Changing a minibinder against a Corallococcus collagen-like protein

The target is a collagen-like protein from Corallococcus, possibly just one domain of it.

Target sequence: MGEAGPPGVPGPQGERGEPGPKGEPGSGAPGADLYLAAHIRVIPLGGTALESGALLRAAVEAVPSEGSQTWVLKLGAGTYDLGSTGLTLKTGVYLEGSNSRVSRLVSSTGGKGTVVGAAGAGLRNLYVGNTGGGDQSVALFNTGVGFAVSDVRVEALQGKQLTAGLIYQDGASNTVSRVTVWAASDTGTVVGTHIQGSTVTVEDSRSNAQGGPGVTETLGLSVVNGGANLFRMQLGANGRESSRAFGLDVKSGNVTLVDSEAFGGGATLTAAVHAGSMEVSVRSSRLLTGASLSSFSAAYALYVDSSSTWPFGRVGVDQSSLEGFTAGMYVKSGARVRLSHSFIRPAPKVEDGATAVCVFTATDTTPTDTTPLDAQCHTPPIP

Starting binder: GYHAKIYKIDFRENEAELVAERDLTDEEVAKLKKIGANLSRPHTRYPVFDEDGTMYMLDIEKLD

Here is the predicted structure of the unmutated complex.
Amino acid sequence: MGEAGPPGVPGPQGERGEPGPKGEPGSGAPGADLYLAAHIRVIPLGGTALESGALLRAAVEAVPSEGSQTWVLKLGAGTYDLGSTGLTLKTGVYLEGSNSRVSRLVSSTGGKGTVVGAAGAGLRNLYVGNTGGGDQSVALFNTGVGFAVSDVRVEALQGKQLTAGLIYQDGASNTVSRVTVWAASDTGTVVGTHIQGSTVTVEDSRSNAQGGPGVTETLGLSVVNGGANLFRMQLGANGRESSRAFGLDVKSGNVTLVDSEAFGGGATLTAAVHAGSMEVSVRSSRLLTGASLSSFSAAYALYVDSSSTWPFGRVGVDQSSLEGFTAGMYVKSGARVRLSHSFIRPAPKVEDGATAVCVFTATDTTPTDTTPLDAQCHTPPIP
Amino acid sequence: GYHAKIYKIDFRENEAELVAERDLTDEEVAKLKKIGANLSRPHTRYPVFDEDGTMYMLDIEKLD
Repeated sequence: MGEAGPPGVPGPQGERGEPGPKGEPGSGAPGADLYLAAHIRVIPLGGTALESGALLRAAVEAVPSEGSQTWVLKLGAGTYDLGSTGLTLKTGVYLEGSNSRVSRLVSSTGGKGTVVGAAGAGLRNLYVGNTGGGDQSVALFNTGVGFAVSDVRVEALQGKQLTAGLIYQDGASNTVSRVTVWAASDTGTVVGTHIQGSTVTVEDSRSNAQGGPGVTETLGLSVVNGGANLFRMQLGANGRESSRAFGLDVKSGNVTLVDSEAFGGGATLTAAVHAGSMEVSVRSSRLLTGASLSSFSAAYALYVDSSSTWPFGRVGVDQSSLEGFTAGMYVKSGARVRLSHSFIRPAPKVEDGATAVCVFTATDTTPTDTTPLDAQCHTPPIP
Repeated sequence: GYHAKIYKIDFRENEAELVAERDLTDEEVAKLKKIGANLSRPHTRYPVFDEDGTMYMLDIEKLD
């Protein structure tokens, strides 16, 4: 009996393996079928994090530009440091780690992002970070259609003017699932997730931002001239004495928030949801805010300003809980809001010239009673 | 009086650490009421921020 042969080396599944069956329709992220249909390349760790990053960059550059085939570049448990230059993916290239705690892709790039997405590409099971130091710190930046992100932790730190975890921009559209986004800086604008000129679906995810006294805006998730369909989300902004902090900030566009929680606090002006857009829908959600122990904050669960003008019902809240501090909501002149089947406290603040409609909506006026609001969202007088 | 569980919030990790469990002093109650807290309910939860911007969750039970 000869000695047992050496254990087989777990190698990459063959670079030229046969395509397998396609995955189930309707998945936003590739499942097990990605491995059956793709070229798979394991990217080893080098002797340093920077050498590991160089190996990954070389592997991406080696992917043929003219193919329509999917490539999976598999990262090990360790850190791939890209230095000061980000990594631009190619069409059909997926980066996959072991999990978001141990497979880490980092840079200090001041460019578009540590990772720049591409059409039909994706990320899963890894950490993507930007350590900052420049004017801009962005972890993940995407303009590609069909760019899939799942089971990823995204962190961006210490941009002097802009710090953003995740950016979808310029017509990008896809699903983001099970992603944790963190953005933090002491100056400029800090945004967990920024969606601009794009419509993105985000589900089962968290997007949080933390600012400081030198920060003008701290935003959990921000939408400008685009759309977001948000399901089972946790959106949060801790301004830490910034000027403004909003859990969800809809400057313009169409947003639906469902089965979610939003939080804003720690700023001079703060809200769980700020709506400057004409079309914001909130359903089955909790909107929360907190107060400063040391100074007055204008803190609302919902803040709707005058840029939200429409003849009827452009901001709708249904089956939701609005728990503000200064007021449950603040509706500025020219804005329009409808609450239905909801609870709000404190009572709404509605400017002259604003339109607020309440249907089957209550507030609390005493510890033991909830009180229906009238059709104009006014509290009844106390006898 | 009021009994509070005071949690320090790690906002990055969305985690809470119980850092105190005690009755609130009259000064603390007055401060909360001055900033607009409604403590009339049997049980109240307030996210609050200290002077350094550290986030806490006050989980307050009204005694009696």

All structures here are computed, and each effect comes from comparing predicted interfaces rather than from measurement.

What does F11->Q do to the binder? Its predicted binding stays about the same. In the parent, meaning the best design so far, this loop phenylalanine lies against the target's W182, N208, G236, A237, N238 and F263. Glutamine keeps only W182, which suggests that the ring's broad coverage is dispensable. The parent stands.

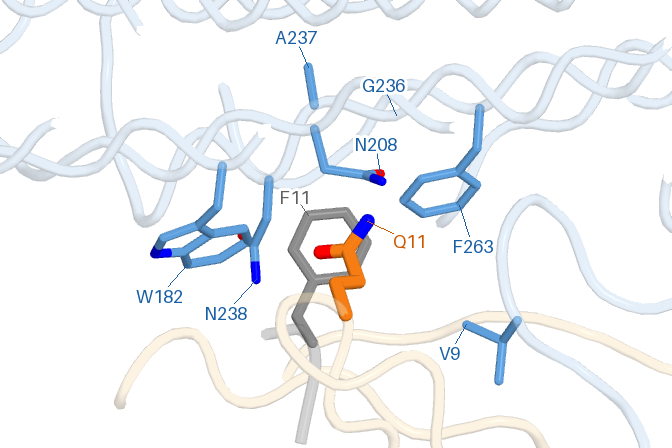
F11->Q near target W182, N208, N238 and F263, with the old side chain gray, the new one orange and target residues blue. Here and below, any dashes link polar atoms that lie close in one sampled model; the discussion ignores those that don't recur across predictions.

How does the binder fare with R12->D? The variant is a far poorer predicted binder. The parent's R12 rests on target W182 and forms a salt bridge with E155, despite the like charge of target R153 nearby. With aspartate, no reliable binding position emerges. A short acid can neither pair with E155 nor cover a tryptophan as arginine does, which may explain the loss. R12 stays.

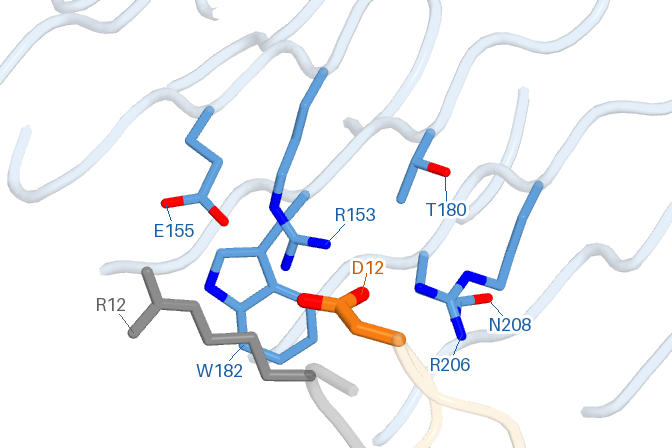
R12->D laid onto the parent's pose, near target R153, E155 and W182.

What follows from F11->Y + S40->F? Together they make a poorer predicted binder. Y11 trades the W182 region for target Q234 and a backbone hydrogen bond involving R206, while keeping N208 and F263. In another loop, S40 touches target P367, and F40 extends to D364, T368 and T370 as well. The binder shifts and gains contacts elsewhere, but its R41 loses a salt bridge to target D364, and its I35 and Y46 leave target F325. Neither change can be blamed alone, and neither is kept.

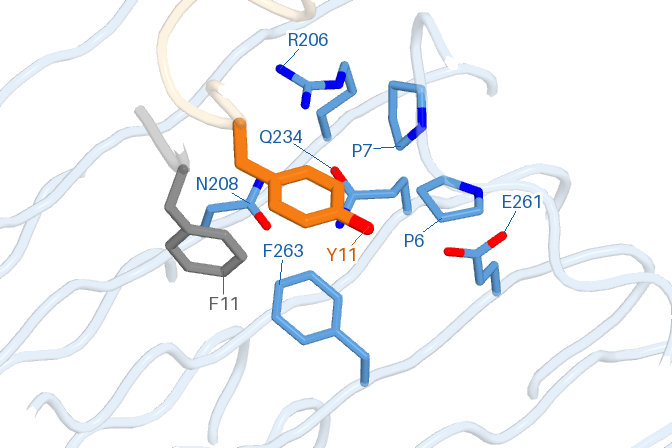
F11->Y near target R206, N208, Q234 and F263.

What happens with R12->L? Predicted binding is much poorer, and the binder cannot be placed with confidence. Leucine could in principle lie against target W182, but it has no charge to offer E155. Hydrophobic bulk alone apparently does not replace arginine, so the parent is retained.

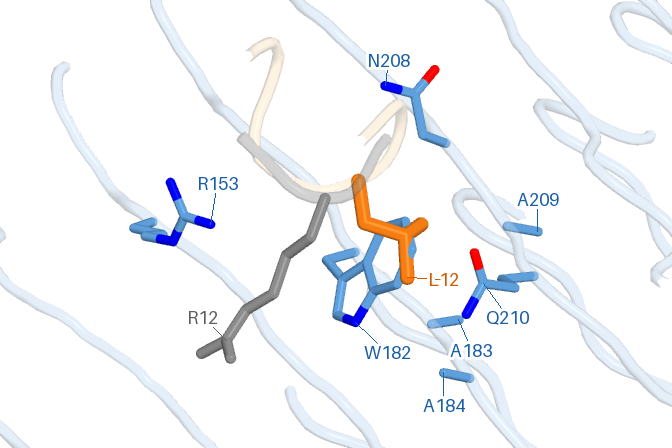
R12->L laid onto the parent's pose, near target R153, W182 and N208.

Where does F11->V leave the design? It is neither a better nor a poorer predicted binder to any clear degree. Valine still meets target W182, N208 and F263, gives up G236, A237 and N238, and adds a backbone hydrogen bond involving R206. As the binder shifts, its R41 reaches target F343 and its F49 leaves G266. Position 11 again seems not to need a ring, though F11 remains in the parent.

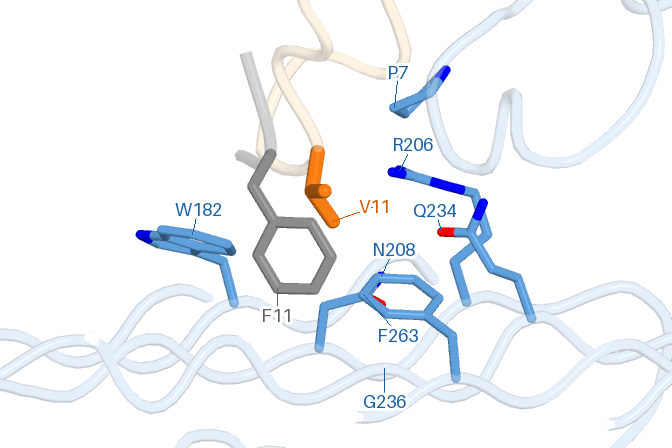
F11->V near target W182, R206, N208 and F263.

What is the effect of A37->P? A poorer predicted binder results. The loop alanine only grazes target F325, and proline only grazes R345, so the effect is probably indirect. Proline restricts the backbone and may reshape the loop. The binder moves, making new contacts with target D364 and P367, but its I35 and Y46 come off F325 and its R41 loses the salt bridge to D364. The change is dropped.

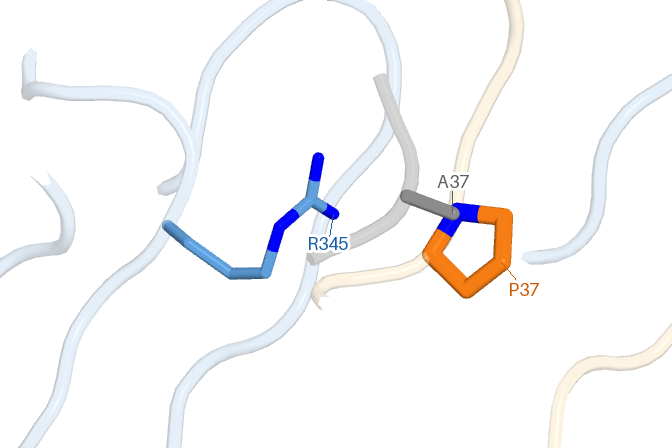
A37->P near target R345, with the parent laid onto the new pose.

How does L32->R, in the binder's first helix, turn out? This is a poorer predicted binder than the parent. Leucine brushes target L293, whereas arginine finds no lasting partner. The binder shifts, picking up contacts with target R345, D364 and P367, while its I35 leaves F325, its S40 leaves P367 and its R41 loses the D364 salt bridge. The leucine may help hold the helix in position, and it stays.

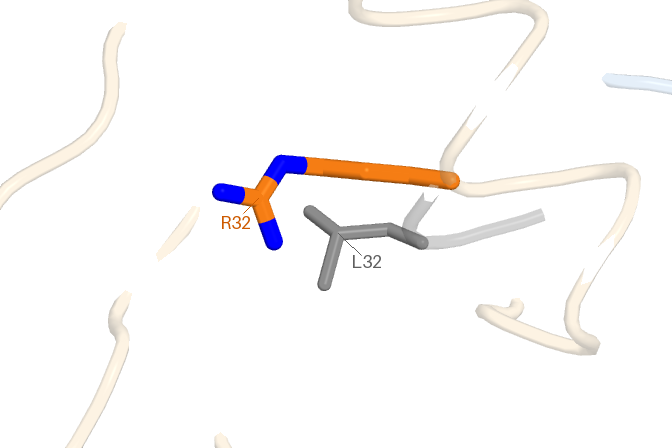
L32->R with the parent laid onto the new pose and no target residue close enough to draw.

What comes of R12->Y + N14->E? The pair gives a far poorer predicted binder, with no dependable placement. The parent's N14, on its second strand, lies against target R206, which glutamate could in principle attract. Tyrosine, however, cannot reproduce the salt bridge from R12 to target E155. Losing R12 may be enough to explain the result, given the earlier variants, but the effect of N14->E is not isolated. Both are discarded.

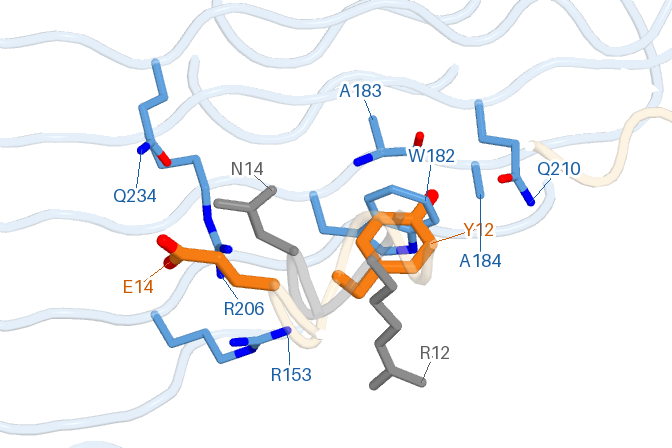
R12->Y + N14->E laid onto the parent's pose, near target R153, W182 and R206.

And what of R12->P? It too is a much poorer predicted binder, with an uncertain position on the target. Proline constrains the loop and lacks the long, positive side chain that spans target W182 and E155. Every replacement so far lacks that charge, making it the likeliest common cause. The parent keeps R12.

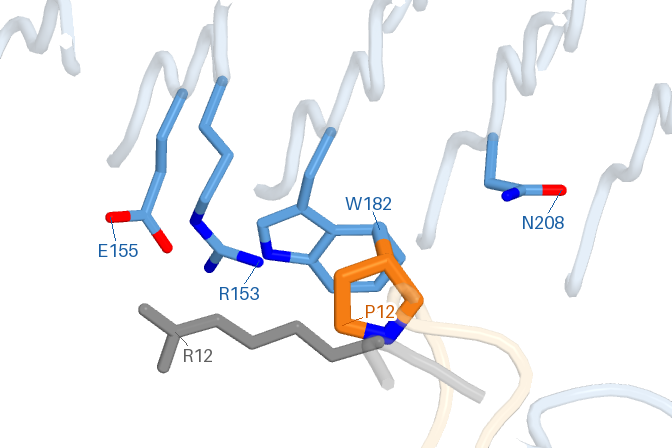
R12->P near target R153, E155, W182 and N208.

What does R41->N do? It leaves the design a poorer predicted binder. The parent's loop arginine pairs with target D364, although it also sits near the positive R345. Asparagine is shorter and neutral, and no convincing bound arrangement appears. The salt bridge seems to be worth more than any relief from repulsion, so R41 is retained.

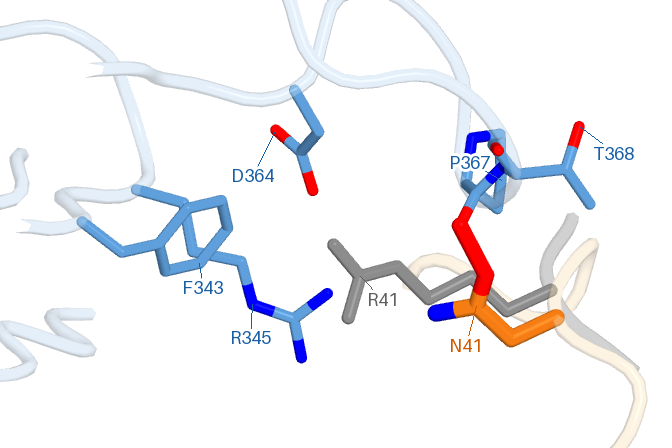
R41->N near target R345, D364 and P367.

How do the changes F49->I + E51->K work out? They yield a better predicted binder. F49, on the binder's third strand, covers target N238, F263, G265, G266 and G290. Isoleucine keeps only G265 of these but preserves the backbone hydrogen bonds to A291 and L293. In the following loop, E51 rests on target S294, while K51 just skims S294 and E241. Elsewhere, binder F11 gains a backbone hydrogen bond involving target N208, R41 packs against D364, and I35 leaves F325.

Isoleucine's preference for strands may steady the backbone pairing, and lysine may suit the acidic E241, but their contributions cannot be separated. This variant becomes the parent.

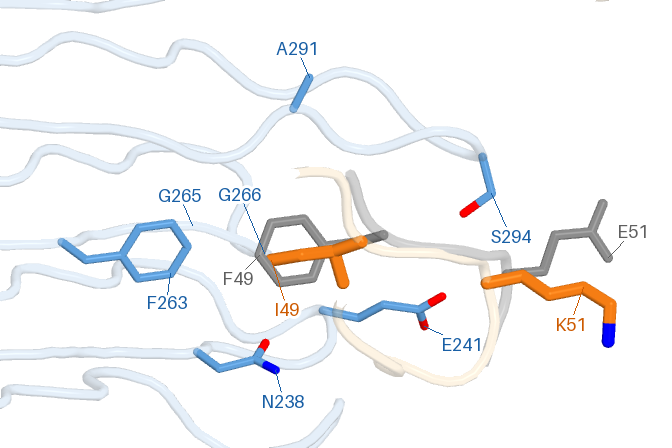
F49->I + E51->K near target N238, E241, F263, G265 and S294.

Starting from this parent, what does I49->L do? The result is a far poorer predicted binder. Leucine keeps the same contact with target G265 and the same backbone bonds to A291 and L293. Binder F11 loses its hydrogen bond to N208, while P42 and M57 gain contacts with target P367 and P7. These differences hardly explain so large a drop. Isoleucine branches closer to the backbone than leucine, and that shape may matter here. I49 stays.

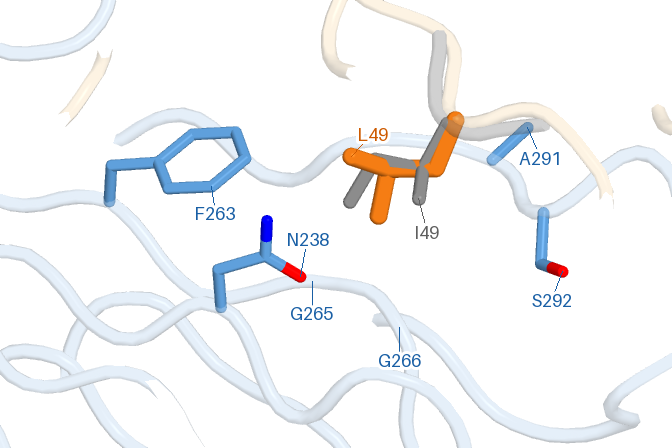
I49->L near target N238, F263, G265 and A291.

What happens with P47->Y, on the same strand? The variant is a better predicted binder. Proline packs against target F263, L288 and G290, and its backbone bonds to A291. Tyrosine keeps F263 and that bond but lets go of L288 and G290, so the gain does not come from wider contact. Its ring may suit F263 better, or removing proline may allow a more regular strand. The change is carried forward.

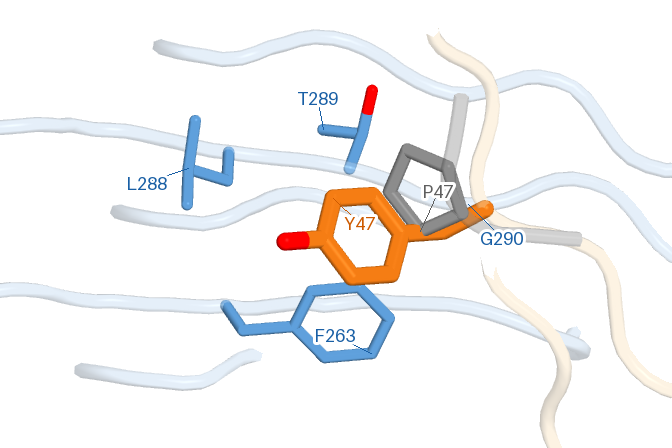
P47->Y near target F263, L288, T289 and G290.

The best design overall carries P47->Y + F49->I + E51->K. It is a far better predicted binder than the starting design, and its interface is modelled with confidence.

Final binder: GYHAKIYKIDFRENEAELVAERDLTDEEVAKLKKIGANLSRPHTRYYVIDKDGTMYMLDIEKLD

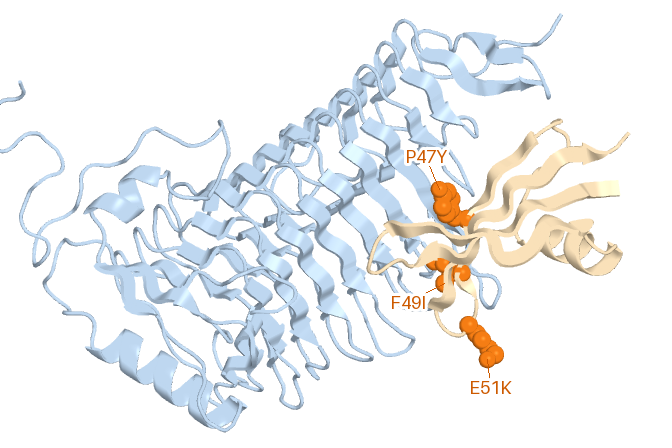
The final complex, with the target pale blue, the binder pale orange and side chains that differ from the start as orange spheres.

For this target, the predictions favor a binder strand that pairs through its backbone with target A291 and L293. Along it, they prefer tyrosine at 47, against target F263, and isoleucine at 49, against N238 and G265, the latter introduced together with lysine at 51. They also favor arginine at binder position 12, for target E155 and W182, and at 41, for target D364. Binder I35 and Y46 cover target F325 in the final model, though neither is tested directly, and position 11 accepts phenylalanine, glutamine or valine.

The predictions argue against the replacements tried for either arginine, and against leucine at 49, proline at 37 and arginine at 32. Extra contacts are a poor guide here, since the shifted variants that gain them while losing the salt bridge to target D364 are all poorer predicted binders.